User: This is a minibinder designed against the copper-sensing transcriptional repressor CsoR. How does it sit on its target?

Target: MNDEKKKAVQLLKTARGQIEGIIKMIEDERYCIDISNQLMAVTALIKKSNKHILEQHLHGCVKAAFENEADKEKKLEELNKVIAKLMGN

Starting design: PPRARSRRRRSAFTLAIQQAFVDELLDADDDEEGLRIFRAYYRYAKSKGVDEAVESLERIARAQFEDNPEAFERVLREAQ

In silico complex, binder last:
């Protein structure tokens, strides 16, 4: 497993543990804004994990474009799709 | 009310320290370095008396080091 995938897994493991904590906060009837802030923190972890996944794919697309001139346009189109996802579309 | 402001300060501290801890763990080279980082953050949160932050840091570390539970539990005992 490469470094980007390892980072994505690390972030997802953290998110899983934090979700368990949020469930307990709700069960304990904690203040709703505190719960919401923790939910937003988990959302940021998941987005960061997705960013690492897309960066791994981007590196693969760039390498493939350098290896085969004939496939260059297809790989650049895939690159545009990855960039669009990274910008939050 | 003053109690709401104190609770909000503790909640903000917890959010900030857990985010900083996650960021440092992401850059750690191996479990040994990650556990040293955990120990430092855990002791710091305990010194501030913010139980919510201590619990959050422990949850994050337990998840991160689930494949090395003996090392995690040893460090947790030492840091308490």
């Amino acid at each position: 497993m490469n470094d980007e995938k390892k980072k994505a897994v690390q972030l997802l493991k953290t998110a899983r543990g934090q979700i368990e904590g949020i469930i307990k906060m709700i069960e304990d009837e904690r203040y709703c804004i505190d719960i919401s802030n923790q939910l937003m923190a988990v959302t940021a972890l998941i987005k960061k994990s997705n960013k690492h996944i897309l960066e791994q794919h981007l590196h693969g697309c760039v390498k493939a474009a350098f290896e085969n001139e004939a496939d260059k346009e297809k790989k650049l189109e895939e690159l545009n799709k990855v960039i669009a996802k990274l910008m939050g579309n | 009310p003053p109690r709401a402001r104190s609770r909000r300060r503790r909640s903000a501290f917890t959010l900030a320290i857990q985010q900083a801890f996650v960021d440092e763990l992401l850059d750690a080279d191996d479990d040994e370095e990650g556990l040293r980082i955990f120990r430092a953050y855990y002791r710091y949160a305990k010194s501030k008396g913010v139980d919510e932050a201590v619990e959050s840091l422990e949850r994050i570390a337990r998840a991160q080091f689930e494949d090395n539970p003996e090392a995690f539990e040893r460090v947790l005992r030492e840091a308490q």

Model: All structures and binding effects here are computed predictions, not measurements. The binder mainly uses helices 1 and 3. On helix 1, R7 and S11 engage target D34, V22 rests on target T14, and D23 pairs with target K48. On helix 3, I60 lies against target T14 and Q18. In the following loop, E66 and D67 meet target K13.

User: Take R7K+S56K+E66R. Binder R7 touches target Y31 and pairs with D34, S56 has no steady partner, and E66 pairs with target K13 and R16. What happens to binding?

Model: Predicted binding decreases, and the candidate has no reliable pose. An arginine facing target K13 and R16 could replace attraction with repulsion, but none of the changes is isolated. The starting design remains the parent sequence, the running best.

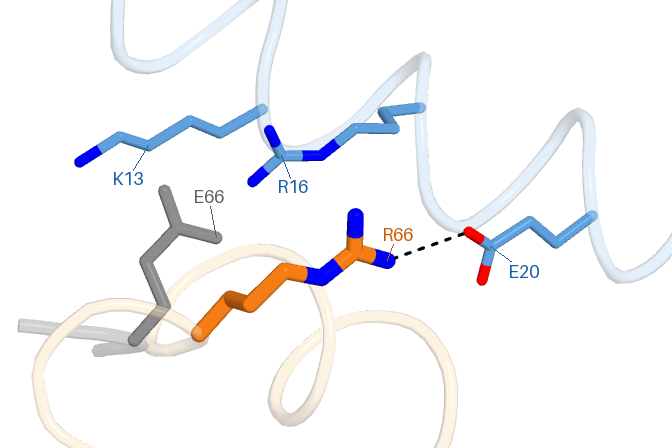
E66R near target K13, R16 and E20, with the old side chain gray, the new one orange and target residues blue. Each close-up shows one of several predicted models, with close polar atoms joined by dashes; the discussion ignores those that don't recur across predictions.

User: Is binding preserved with R7Q+L26F+E66L? Besides those charge pairs at 7 and 66, this involves binder L26, which nestles against target K7, Q10 and L11.

Model: No, it is predicted to fall, and the placement is uncertain. Neutral residues at 7 and 66 cannot form salt bridges, and phenylalanine may crowd the leucine's site. Any of these could contribute.

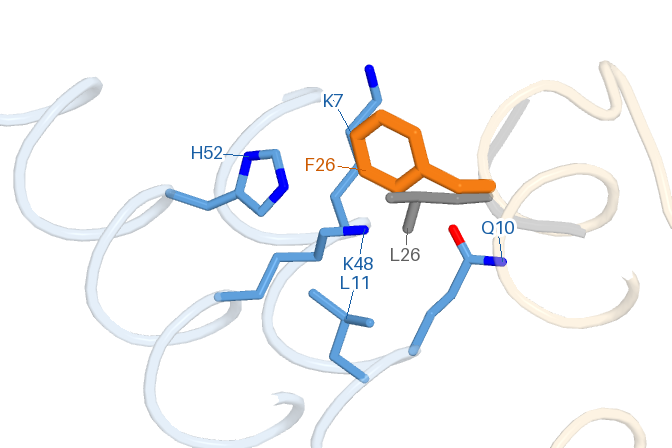
L26F overlaid on the parent's pose, with target K7, Q10, L11, K48 and H52.

User: Is binding preserved, improved or reduced following Q19F+L26E+I60T? Binder Q19 has no consistent contact, L26 sits as before, and I60 covers target T14 and Q18.

Model: Reduced, in the prediction, with no trustworthy pose. Making two hydrophobic contact residues polar plausibly weakens packing, though their effects cannot be separated from each other or from Q19F.

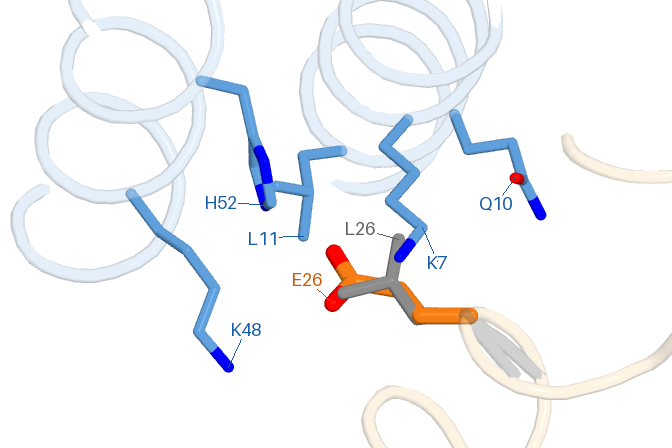
L26E overlaid on the parent's pose, with target K7, Q10, L11, K48 and H52.

User: Tag E52I as better, worse or tie. Binder E52, on helix 3, forms a salt bridge with target R30.

Model: A predicted tie, so the parent sequence stays. I52 leans on target D34, while binder E55 takes over the pairing with R30, which may compensate. Binder V22 also reaches target L45, and D67 lets go of target K13.

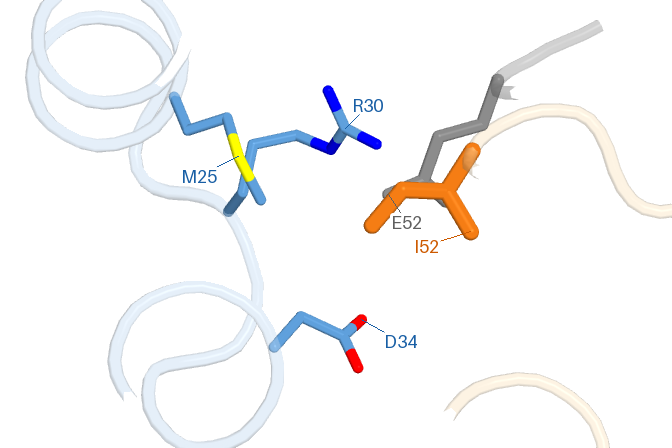
E52I with target M25, R30 and D34.

User: True or false: L26P+R59K+E66N would boost affinity. Binder L26 touches target K7, Q10 and L11, R59 lies over target G21, and E66 pairs with target K13 and R16.

Model: False; predicted affinity goes down, and no dependable pose emerges. Proline tends to disrupt helices and asparagine lacks glutamate's charge, but the cause is unresolved.

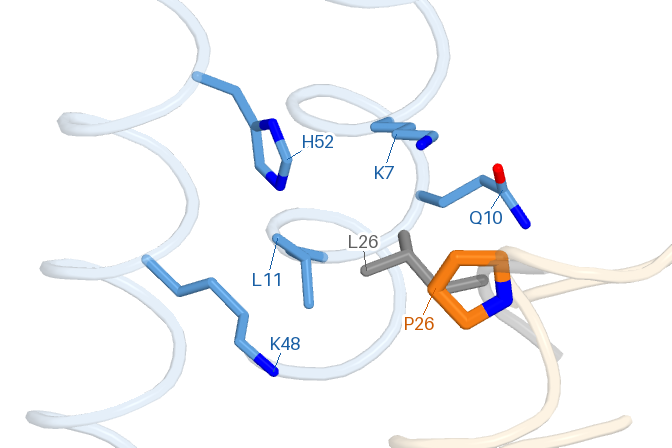
L26P overlaid on the parent's pose, with target K7, Q10, L11, K48 and H52.

User: Hypothetically, would E52Y, replacing that glutamate paired with target R30, make binding worse or better?

Model: Far better, as modelled, and it becomes the parent sequence. Y52 packs against target G21 and M25 and hydrogen-bonds to the G21 backbone. Binder R59 adds contact with target G17, while D67 loses its link to target K13. Glycine leaves the helix surface exposed, and tyrosine probably reaches and covers it as isoleucine cannot.

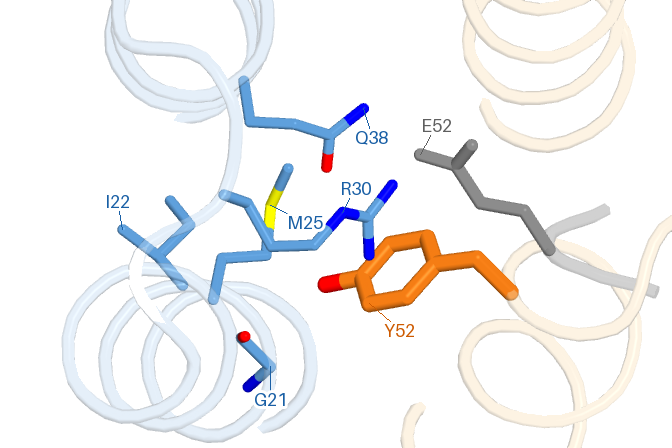
E52Y with target G21, I22, M25, R30 and Q38.

User: Suppose R7E goes into that parent. Binder R7 lies against target Y31 and D34 and pairs with the aspartate. What happens to binding?

Model: Computed binding decreases. E7 finds no stable partner, probably because D34 repels it. Binder R3 steps in at Y31 and D34, and D67 regains target K13, but that apparently does not cover the loss.

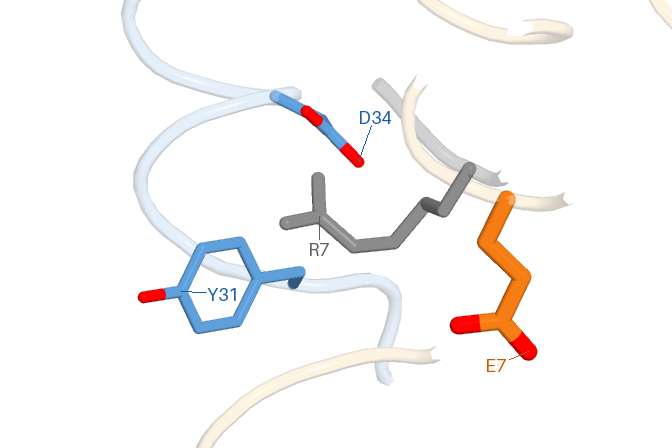
R7E with target Y31 and D34.

User: Is binding preserved with L15Y+D23N+L25I? On binder helix 1, L15 touches target N37 and Q38, D23 pairs with target K48, and L25's backbone hydrogen-bonds to target Q10.

Model: No, a large drop is predicted, with no convincing pose. Tyrosine may be too bulky at 15, and asparagine cannot keep the salt bridge, but this candidate cannot apportion the loss.

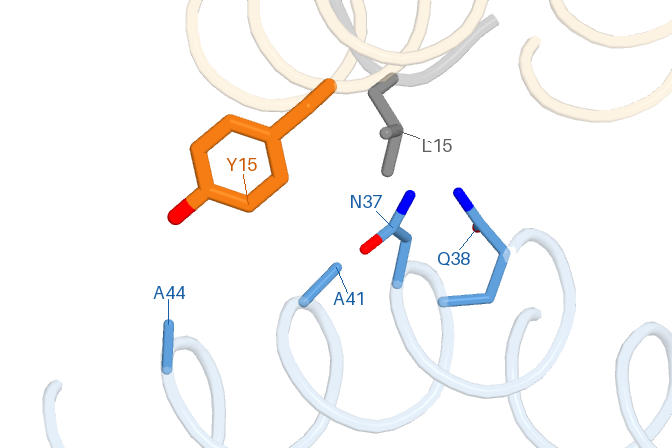
L15Y with target N37, Q38, A41 and A44.

User: Is binding preserved, improved or reduced following A63S? Binder A63, on helix 3, rests against target K13.

Model: Improved, according to the model, and A63S joins the parent sequence. S63 hydrogen-bonds to the target K13 backbone and to R16, the latter through both its side chain and backbone. Binder Q18 also settles against target Q18. The hydroxyl seems to satisfy nearby polar groups while adding little bulk.

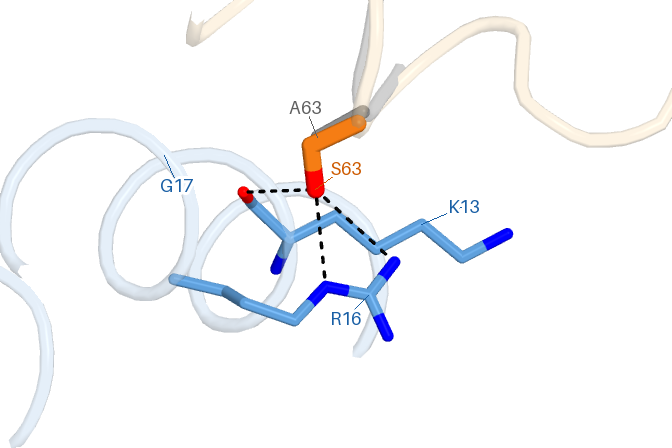
A63S with target K13, R16 and G17.

User: Better, worse or tie for L15F? In this parent, binder L15 touches target N37.

Model: Much worse, by prediction. F15 contacts target A41 instead. Binder Q18 loses its packing with target Q18, and Y52 its packing with target G21, though D67 recovers target K13. The ring may push the partners out of register, which would also fit the earlier candidate containing L15Y.

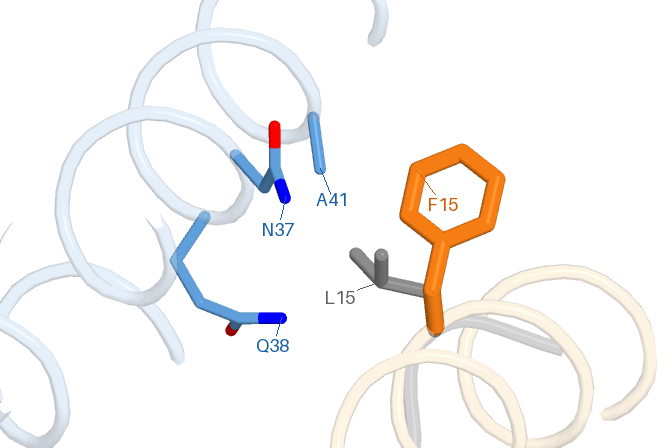
L15F with target N37, Q38 and A41.

User: True or false: S63T would boost affinity. Binder S63 hydrogen-bonds to target K13 and R16.

Model: False; predicted affinity falls sharply. T63 still touches K13, but the hydrogen bonds disappear, as does packing between binder Q18 and target Q18. Threonine's extra methyl probably keeps the hydroxyl from fitting in a tight spot.

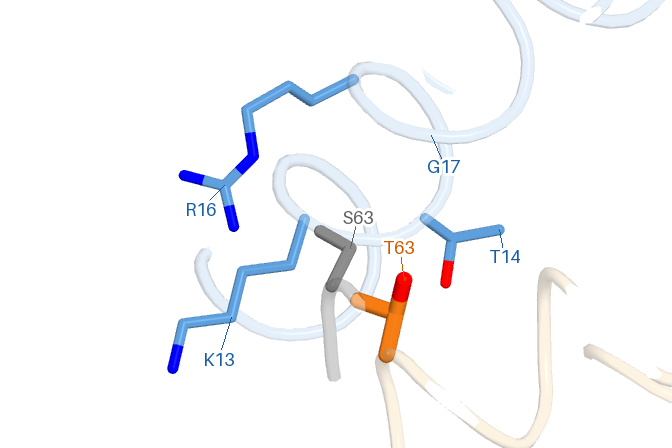
S63T with target K13, T14, R16 and G17.

User: Would R59E make binding worse or better? Binder R59 stretches across target G17, E20 and G21.

Model: Worse, in the model. E59 keeps G17 and pairs with target K24, and binder Y52 picks up target Q38, but position 59 no longer covers E20 and G21. The lost coverage, perhaps with repulsion from E20, seems to outweigh the new salt bridge.

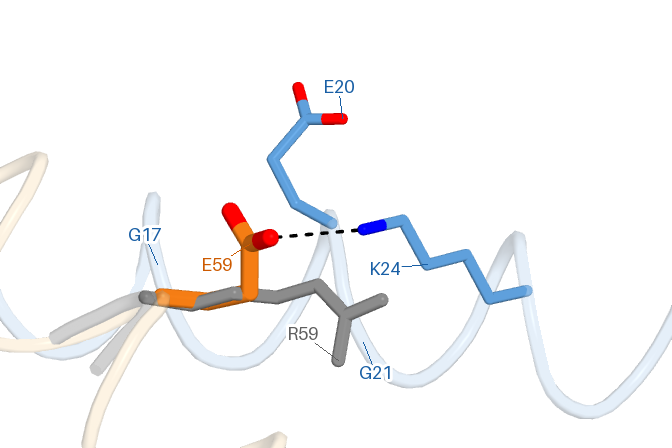
R59E with target G17, E20, G21 and K24.

User: And what happens if R59T replaces that same arginine over target G17, E20 and G21?

Model: Binding is expected to decrease. T59 hydrogen-bonds to the G17 backbone but gives up the arginine's packing. It is probably too short to span this surface.

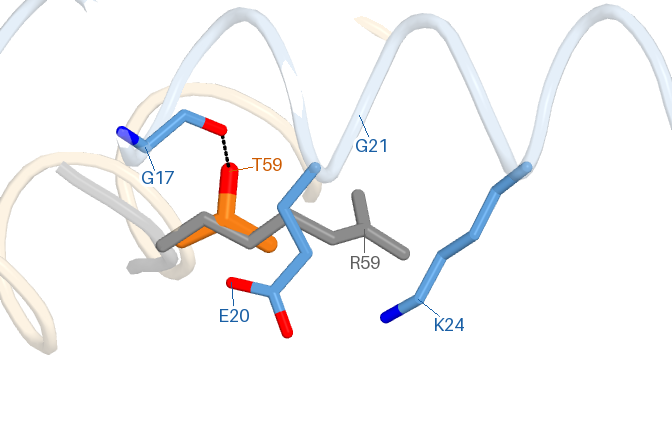
R59T with target G17, E20, G21 and K24.

User: Is binding preserved with L25H+S56M+R59Y? Binder L25 bonds to target Q10 through its backbone, S56 only grazes target Q18, and R59 spans target G17, E20 and G21.

Model: Preserved and improved, as predicted, so all three enter the parent sequence. H25 keeps the backbone bond and adds packing and hydrogen bonding with Q10. M56 lies on target Q18 and G21, and Y59 on target E20, G21 and K24. Binder D67 regains target K13, while Y52 leaves G21 and binder Q18 loses its packing with target Q18. Fuller coverage of the target helix is a plausible reason, but no single change can be credited.

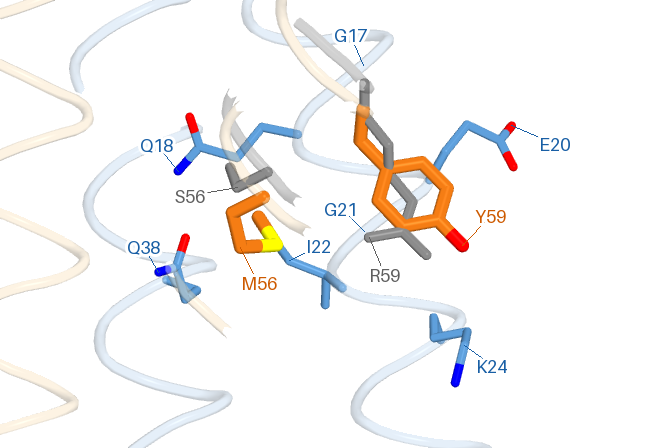
R59Y and S56M with target G17, Q18, E20, G21, I22, K24 and Q38.

User: Is binding preserved, improved or reduced following R7H+Y52M+Y59E? Binder R7 engages target Y31 and D34, Y52 now touches target M25 and R30, and Y59 covers target E20, G21 and K24.

Model: Reduced, the prediction says. H7 keeps both neighbors but trades the salt bridge for a hydrogen bond, M52 shifts to target D34, and E59 touches G21 and pairs with K24. Smaller rearrangements occur elsewhere. Losing the charge pair at 7 or either aromatic ring could be responsible.

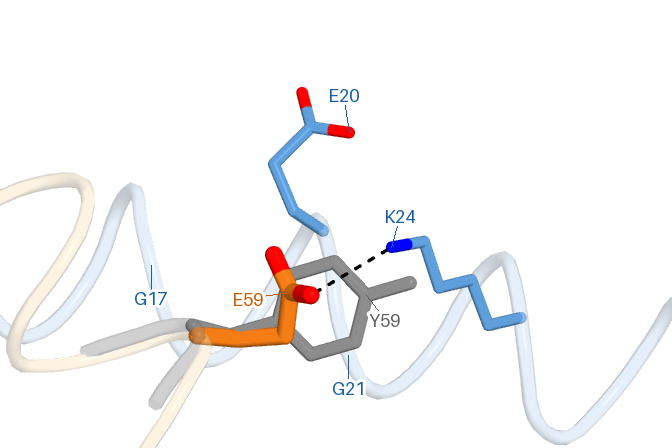
Y59E with target G17, E20, G21 and K24.

User: Tag Y59K as better, worse or tie. The binder tyrosine lies across target E20, G21 and K24.

Model: Worse, as computed. K59 touches the same residues, so the contacts alone don't explain it. A broad ring may cover them better than a thin, flexible chain.

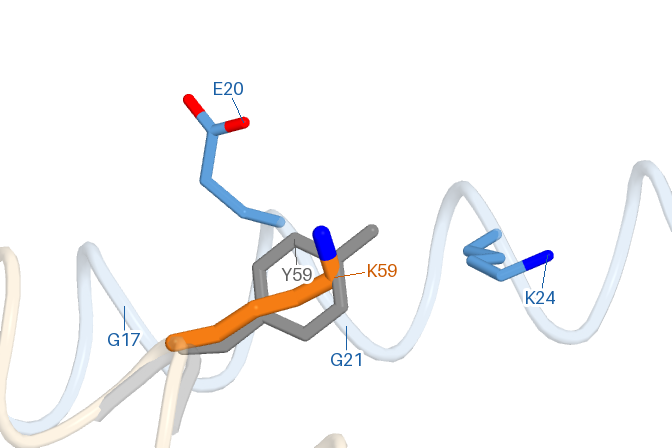
Y59K with target G17, E20, G21 and K24.

User: Which design is best overall, and what does this target want?

Model: The best carries L25H+E52Y+S56M+R59Y+A63S. It is predicted to bind far better than the start, with a confidently modelled interface.

Final design: PPRARSRRRRSAFTLAIQQAFVDEHLDADDDEEGLRIFRAYYRYAKSKGVDYAVEMLEYIARSQFEDNPEAFERVLREAQ

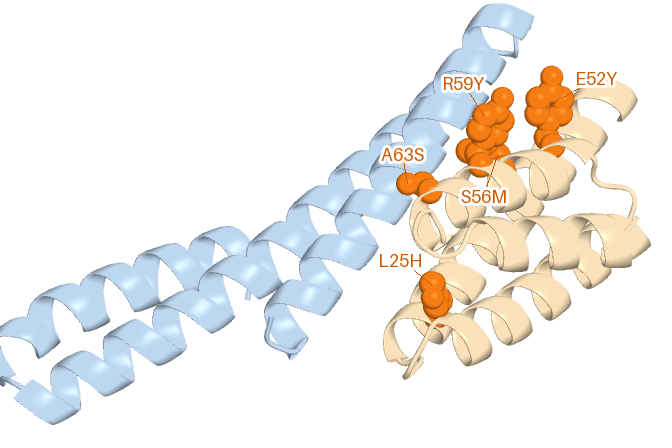
The final complex, with the target pale blue, the binder pale orange and side chains that differ from the start as orange spheres.

On binder helix 3, the predictions favor broad side chains covering the target from Q18 to M25: tyrosine at 52 and 59, alongside M56 and I60. Position 63 does best with a small hydroxyl, serine, bonding to target K13 and R16.

On helix 1, they favor arginine at 7 for target D34 and leucine at 15 against target N37 and Q38. H25 at target Q10, like M56, is supported only as part of a combination. Keeping L26 against target L11, and the acidic D23 and E66 opposite the target's basic residues, looks prudent, although these are only changed in groups.

The predictions disfavor an acid at 7, an aromatic ring at 15, threonine at 63, and glutamate, threonine or lysine at 59. A new salt bridge or hydrogen bond does not appear to repay lost packing at that position.